A two-helix minibinder against a bacterial four helix bundle protein

The binder covered a helical face of its target, a bacterial four helix bundle protein. This surface ran from a basic patch at one end, through leucines and isoleucines interspersed with glutamates, to a lysine at the other.

Target sequence: MNYKELDAWKESMELVQLVYEITQKFPSEEKFGLVSQLRRASVSVPSNIAEGCSRSSNKEYKRFVEIALGSILELETQLIIAAKLKLIHSEHPVFKKIENTIKIMHGLIRFLKKNS

Starting binder, 63 residues: NNDELFQRSFNRLIRAHRALVDYIKAGGAGDHPKYARLAGAAIYQLNEFGRVIRYVERDDAAQ

In silico complex, binder last:
Amino acid sequence: MNYKELDAWKESMELVQLVYEITQKFPSEEKFGLVSQLRRASVSVPSNIAEGCSRSSNKEYKRFVEIALGSILELETQLIIAAKLKLIHSEHPVFKKIENTIKIMHGLIRFLKKNS
Amino acid sequence: NNDELFQRSFNRLIRAHRALVDYIKAGGAGDHPKYARLAGAAIYQLNEFGRVIRYVERDDAAQ
């Protein structure tokens, strides 16, 4: 496993934990709405990285990494909404974590594209 | 082909999301109509990417 794969997986797992910690503090009326959506999107990231890792070609792996990045973008959009609704602060550290995770995922996508 | 369909949808999503994030980073107001338009475009492309993923997976499985 190259360092880009390890970084992507590690960052995605940390993101899941952070999202669960954040959403644990949300009001109970959001439990079946925004909380469930945020948690689903966050878990989807490492799940798709793991699925891609099991594939025999870098082309298939890249496709799963791109699907995972889509989940990160969904998560970021939902967190922006949460900030607008005052459920979290607009400068919460999670936004920096997402930005860094996106950068790492793009790096992995570029690596897999060159080695397809 | 399915690879091109997937990549086109992925690229549209990236572009729409970047536009939204750039507007927010530039200090754009959340109650301005531009915010609603950019957010709507990003949400639309998220839904479209999901549809394309399901289509490509189903079509690839049929081969």
């Amino acid at each position: 496993m190259n360092y880009k794969e390890l970084d992507a997986w590690k960052e995605s797992m940390e993101l899941v934990q952070l999202v669960y910690e954040i959403t644990q503090k949300f009001p109970s009326e959001e439990k079946f709405g925004l909380v469930s959506q945020l948690r689903r999107a966050s878990v989807s990231v490492p799940s798709n990285i793991a699925e891609g890792c099991s594939r025999s070609s870098n082309k298939e792996y890249k496709r799963f990494v791109e699907i995972a990045l889509g989940s990160i973008l969904e998560l970021e959009t939902q967190l922006i909404i949460a900030a607008k609704l005052k459920l979290i602060h607009s400068e919460h550290p999670v936004f920096k974590k997402i930005e860094n995770t996106i950068k790492i995922m793009h790096g992995l996508i570029r690596f897999l594209k060159k080695n397809s | 082909n399915n690879d091109e369909l997937f990549q086109r949808s992925f690229n549209r999503l990236i572009r729409a999301h970047r536009a939204l994030v750039d507007y927010i980073k530039a200090g754009g107001a959340g109650d301005h109509p531009k915010y609603a338009r950019l957010a709507g475009a990003a949400i639309y492309q998220l839904n479209e990417f999901g549809r394309v993923i399901r289509y490509v997976e189903r079509d690839d499985a049929a081969q």

All structures and binding effects described here were predicted by a model, and experiments might show otherwise. Each mutant was made from the best design up to that point, called the reference, and compared with it.

1. K25->R was computed to be unfavorable. In the starting design, K25 on the binder's first helix formed a salt bridge with target E99. Arginine kept the positive charge in a broader group, yet the mutant could not be placed reliably on the target. The original contact did not explain this result.

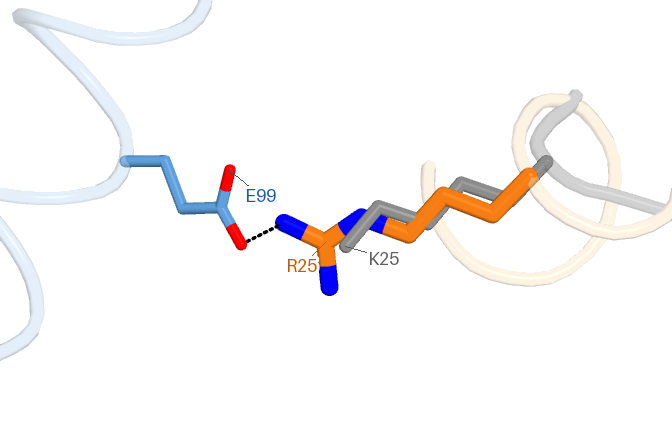
K25->R beside target E99, with the old side chain in gray, the new one in orange and the target in blue. These views use one predicted model apiece and draw its polar contacts as dashes; some don't hold up in repeat predictions, and the text doesn't count them.

2. D3->L reduced predicted binding. Binder D3, near the start of the first helix, had paired with target K59 and R63, and with leucine the binder's position became uncertain. A hydrocarbon side chain cannot balance those positive charges, which probably accounted for the loss.

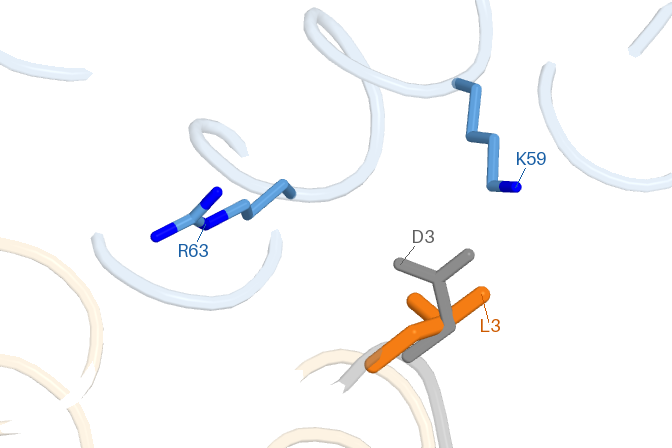
D3->L with target K59 and R63.

3. F10->Q was disfavored by the calculation. The ring of F10, on the first helix, had rested against target E66 and L69, and the mutant had no well-defined binding mode. Glutamine, being polar and flexible, was presumably a poor substitute for a flat ring against the leucine and the glutamate's carbon stem.

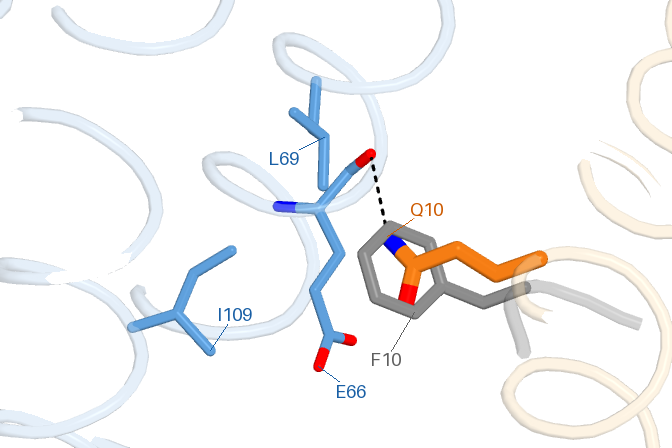
F10->Q with target E66, L69 and I109.

4. K25->D ranked higher and became the reference. The salt bridge to target E99 disappeared and aspartate found no lasting partner, while binder F49, on the second helix, gained contact with target G70. The bridge was evidently dispensable. Since aspartate did better than lysine and arginine did worse, the benefit may have come indirectly, through overall charge or the seating of the helices.

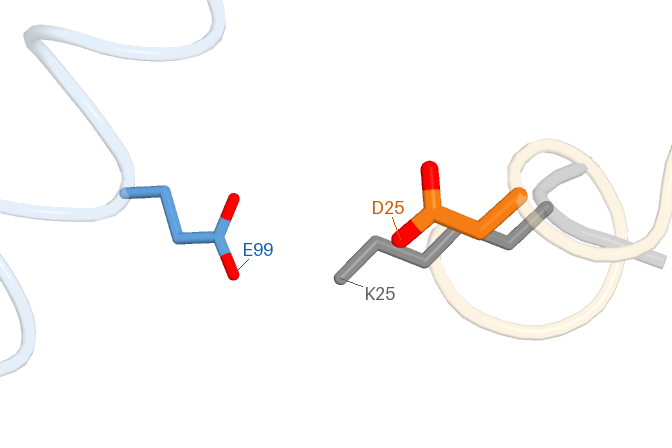
K25->D with target E99.

5. D3->Q/L20->V was far less likely to bind, by the model. In the reference, D3 bridged to target K59 and R63, while L20, farther along the first helix, only grazed target I80. No dependable complex emerged for the mutant. Either the lost charge or the shorter hydrophobic side chain could have been responsible.

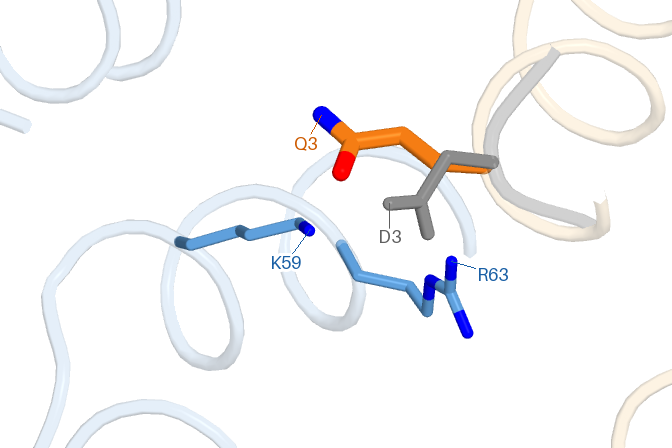
D3->Q with target K59 and R63.

6. I24->V/L46->T greatly reduced predicted binding. I24 on the first helix had lain against target I80, and L46 on the second against target L73, E74 and T77. Both side chains became smaller, one also turning polar, and the model no longer settled on an arrangement. Looser packing was a plausible cause, though the two effects could not be separated.

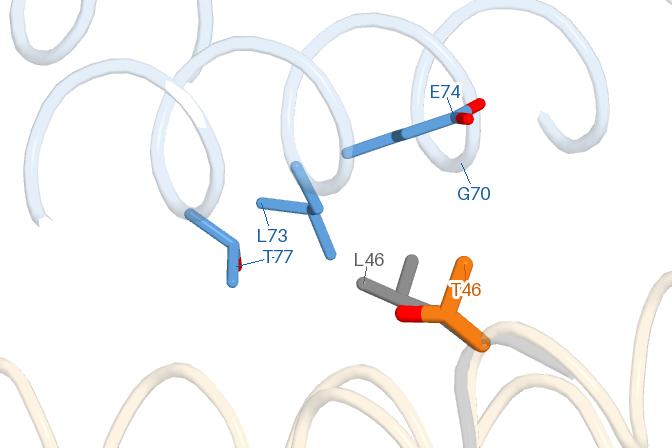
L46->T with target G70, L73, E74 and T77.

7. F6->W/I24->L was strongly disfavored by the calculation. F6, on the first helix, had nestled among target R63, E66 and I67, and I24 had met target I80. The mutant's placement was unreliable. Tryptophan may have been too large for its site, or leucine the wrong shape for its own.

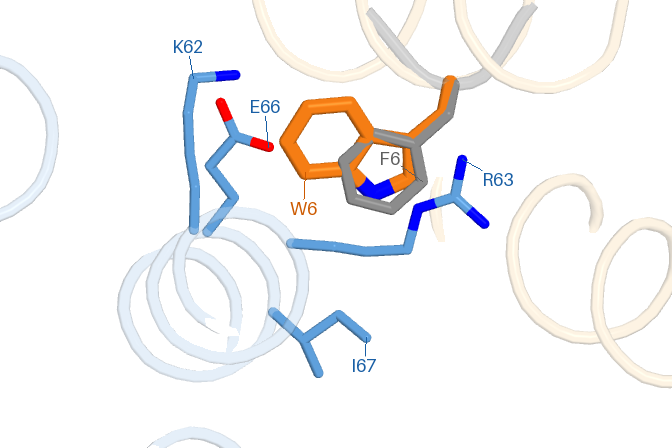
F6->W with target K62, R63, E66 and I67.

8. D3->Q, this time alone, ranked far lower. Aspartate's salt bridges to target K59 and R63 gave way to a poorly defined complex. This substitution was therefore enough to produce a loss like that of mutant 5, leaving the effect of L20->V unknown. Glutamine can hydrogen bond but is neutral, which suggested that polarity alone did not satisfy the basic patch.

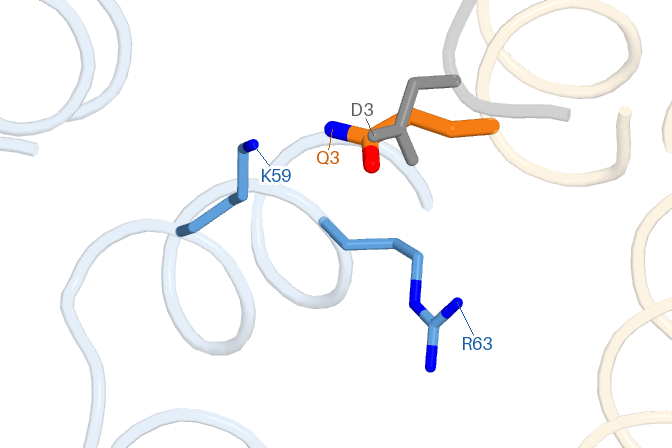
D3->Q with target K59 and R63.

9. Y35->I left predicted binding essentially unchanged, and the reference was kept. Y35, on the second helix, had leaned on target K84, which isoleucine scarcely reached. The backbone hydrogen bond to that lysine shifted from G30 to A29 in the binder's loop. Binder L20 gained packing against target I80, while binder L46 lost it against target L73 and T77, so gains and losses may have roughly cancelled.

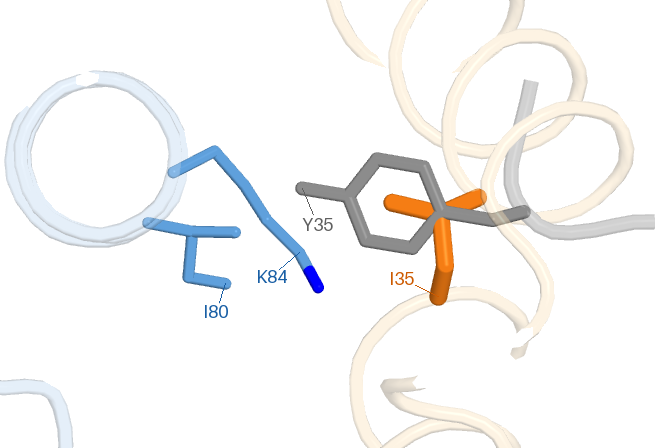
Y35->I with target I80 and K84.

10. F49->W was computed to be highly unfavorable. Binder F49 had covered target I67 and G70, where glycine's lack of a side chain lets a ring approach the helix closely. With tryptophan the model found no convincing fit, perhaps because the larger indole held the helices apart.

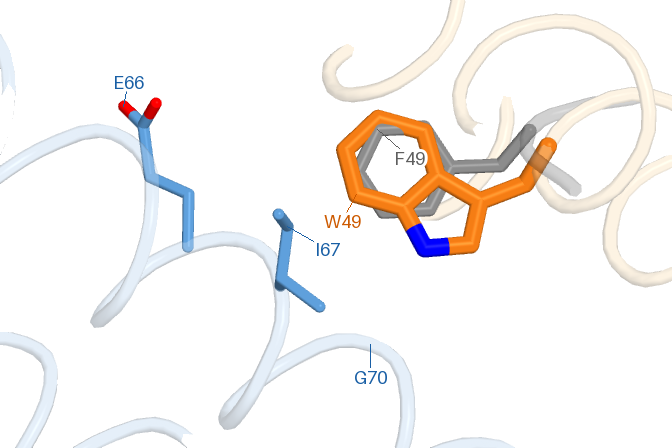
F49->W with target E66, I67 and G70.

11. L46->I greatly improved predicted binding and joined K25->D in the reference. Leucine had touched target L73, E74 and T77, and isoleucine kept E74 and T77. Elsewhere, binder L20 closed onto target I80, while binder H17 lost its packing against target E76 and its hydrogen bond to target T77. These contacts did not readily explain so large a gain. Isoleucine has leucine's volume but branches nearer the backbone, and that shape may have seated the second helix better.

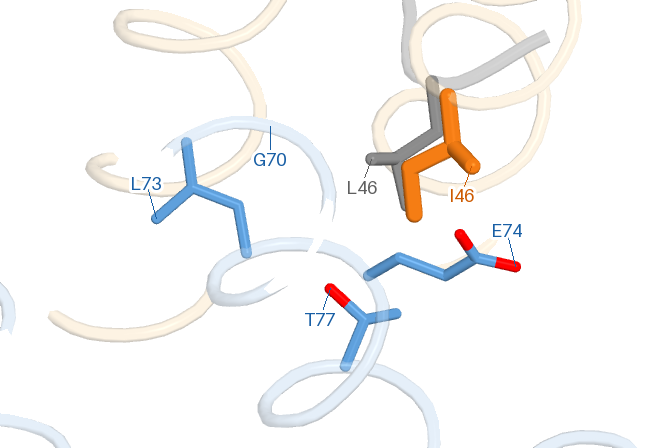
L46->I with target G70, L73, E74 and T77.

12. D3->Y was much less likely to bind, by the model. In the current reference, D3 formed its salt bridge with target R63, whereas the tyrosine mutant had no clear orientation on the target. Aliphatic, amide and aromatic replacements had now all ranked lower, pointing to the missing negative charge as the likely common cause.

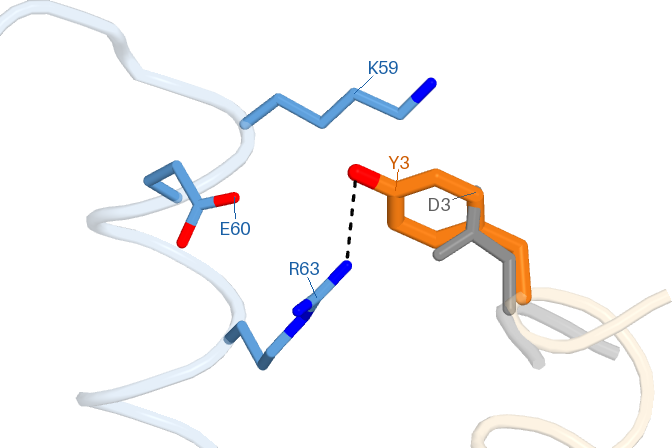
D3->Y with target K59, E60 and R63.

13. F10->H ranked lower. Histidine stayed against target E66 and added a hydrogen bond to its backbone, but lost phenylalanine's contact with target L69. Binder L13 moved from target L73 to G70, and binder I43 picked up target I81. Together with the glutamine result, this suggested that hydrophobic coverage mattered more at position 10 than an extra polar interaction.

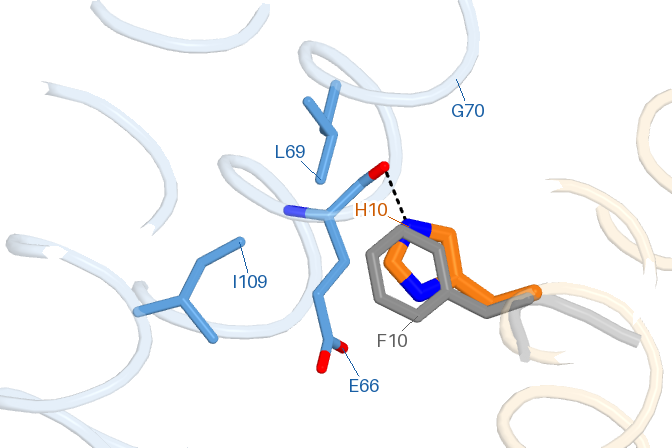
F10->H with target E66, L69, G70 and I109.

14. H17->I/I43->W sharply reduced predicted binding. H17, on the first helix, had lain against target L73 and hydrogen bonded to target E76, while I43, on the second, only brushed target T77 and I81. The mutant gave no trustworthy complex. An isoleucine side chain cannot make that hydrogen bond, and tryptophan may have crowded the interface, but neither was tested alone.

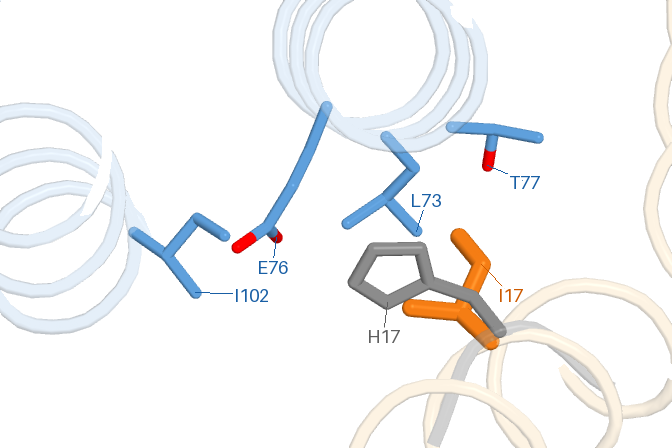
H17->I with target L73, E76, T77 and I102.

15. F49->Y/E57->F was heavily disfavored by the calculation. F49 had sat over target I67 and G70, and E57, farther along the second helix, had made only glancing contact with target I67. The mutant's contacts could not be assigned with confidence. An added hydroxyl in a tight site would fit with the loss seen for F49->W, although E57->F could also have contributed.

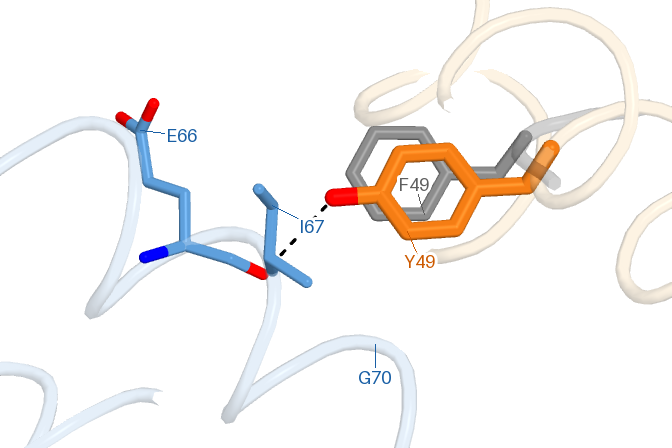
F49->Y with target E66, I67 and G70.

16. Y35->F/D60->E was computed to be favorable and became the reference. F35 lay against target I80 and K84, as tyrosine had in the preceding reference. Binder E60, near the end of the second helix, preserved aspartate's salt bridge to target R63. The unchanged partners left the gain unexplained. A more hydrophobic ring or a longer reach to the arginine might have helped, but neither substitution could be credited separately.

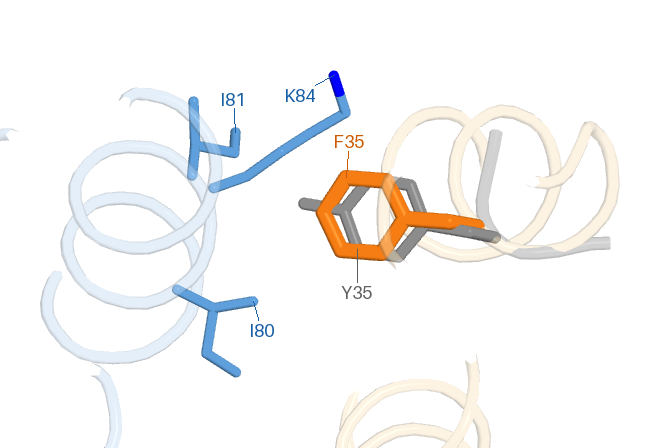
Y35->F with target I80, I81 and K84.

The best design overall was mutant 16, carrying K25->D/Y35->F/L46->I/D60->E. It ranked far higher than the starting design, and its interface was predicted with confidence.

Final binder: NNDELFQRSFNRLIRAHRALVDYIDAGGAGDHPKFARLAGAAIYQINEFGRVIRYVERDEAAQ

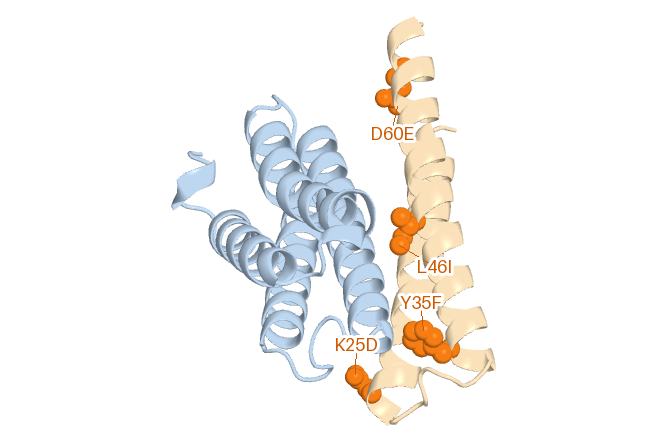
The whole final complex, with the target in pale blue, the binder in pale orange and the side chains that differ from the start as orange spheres.

Taken together, the predictions favored a binder with acidic side chains at the target's basic end and closely fitted hydrophobic ones along the rest of the face. Binder D3 paired with target K59 and R63, and binder E60 shared that arginine. Phenylalanines at binder positions 6, 10 and 49 covered the stretch from target R63 to G70, supported by binder I53. Binder L13, I14 and H17 gathered around target L73, while binder Q7 and H17 supplied hydrogen bonds to target E66 and E76, respectively. Over target E74 and T77, isoleucine was strongly preferred to leucine at position 46. Binder L20, I24, F35 and I43 completed the packing around target I80, I81 and K84.

The predictions argued against neutral residues at position 3 and polar ones at position 10. They also favored aspartate over a basic residue at position 25, despite lysine's salt bridge to the target. Enlarging the ring at position 49 was strongly disfavored. Extra bulk at positions 6 and 43, smaller side chains at 24 and 46, and removal of H17 also looked risky, although that evidence came only from paired substitutions.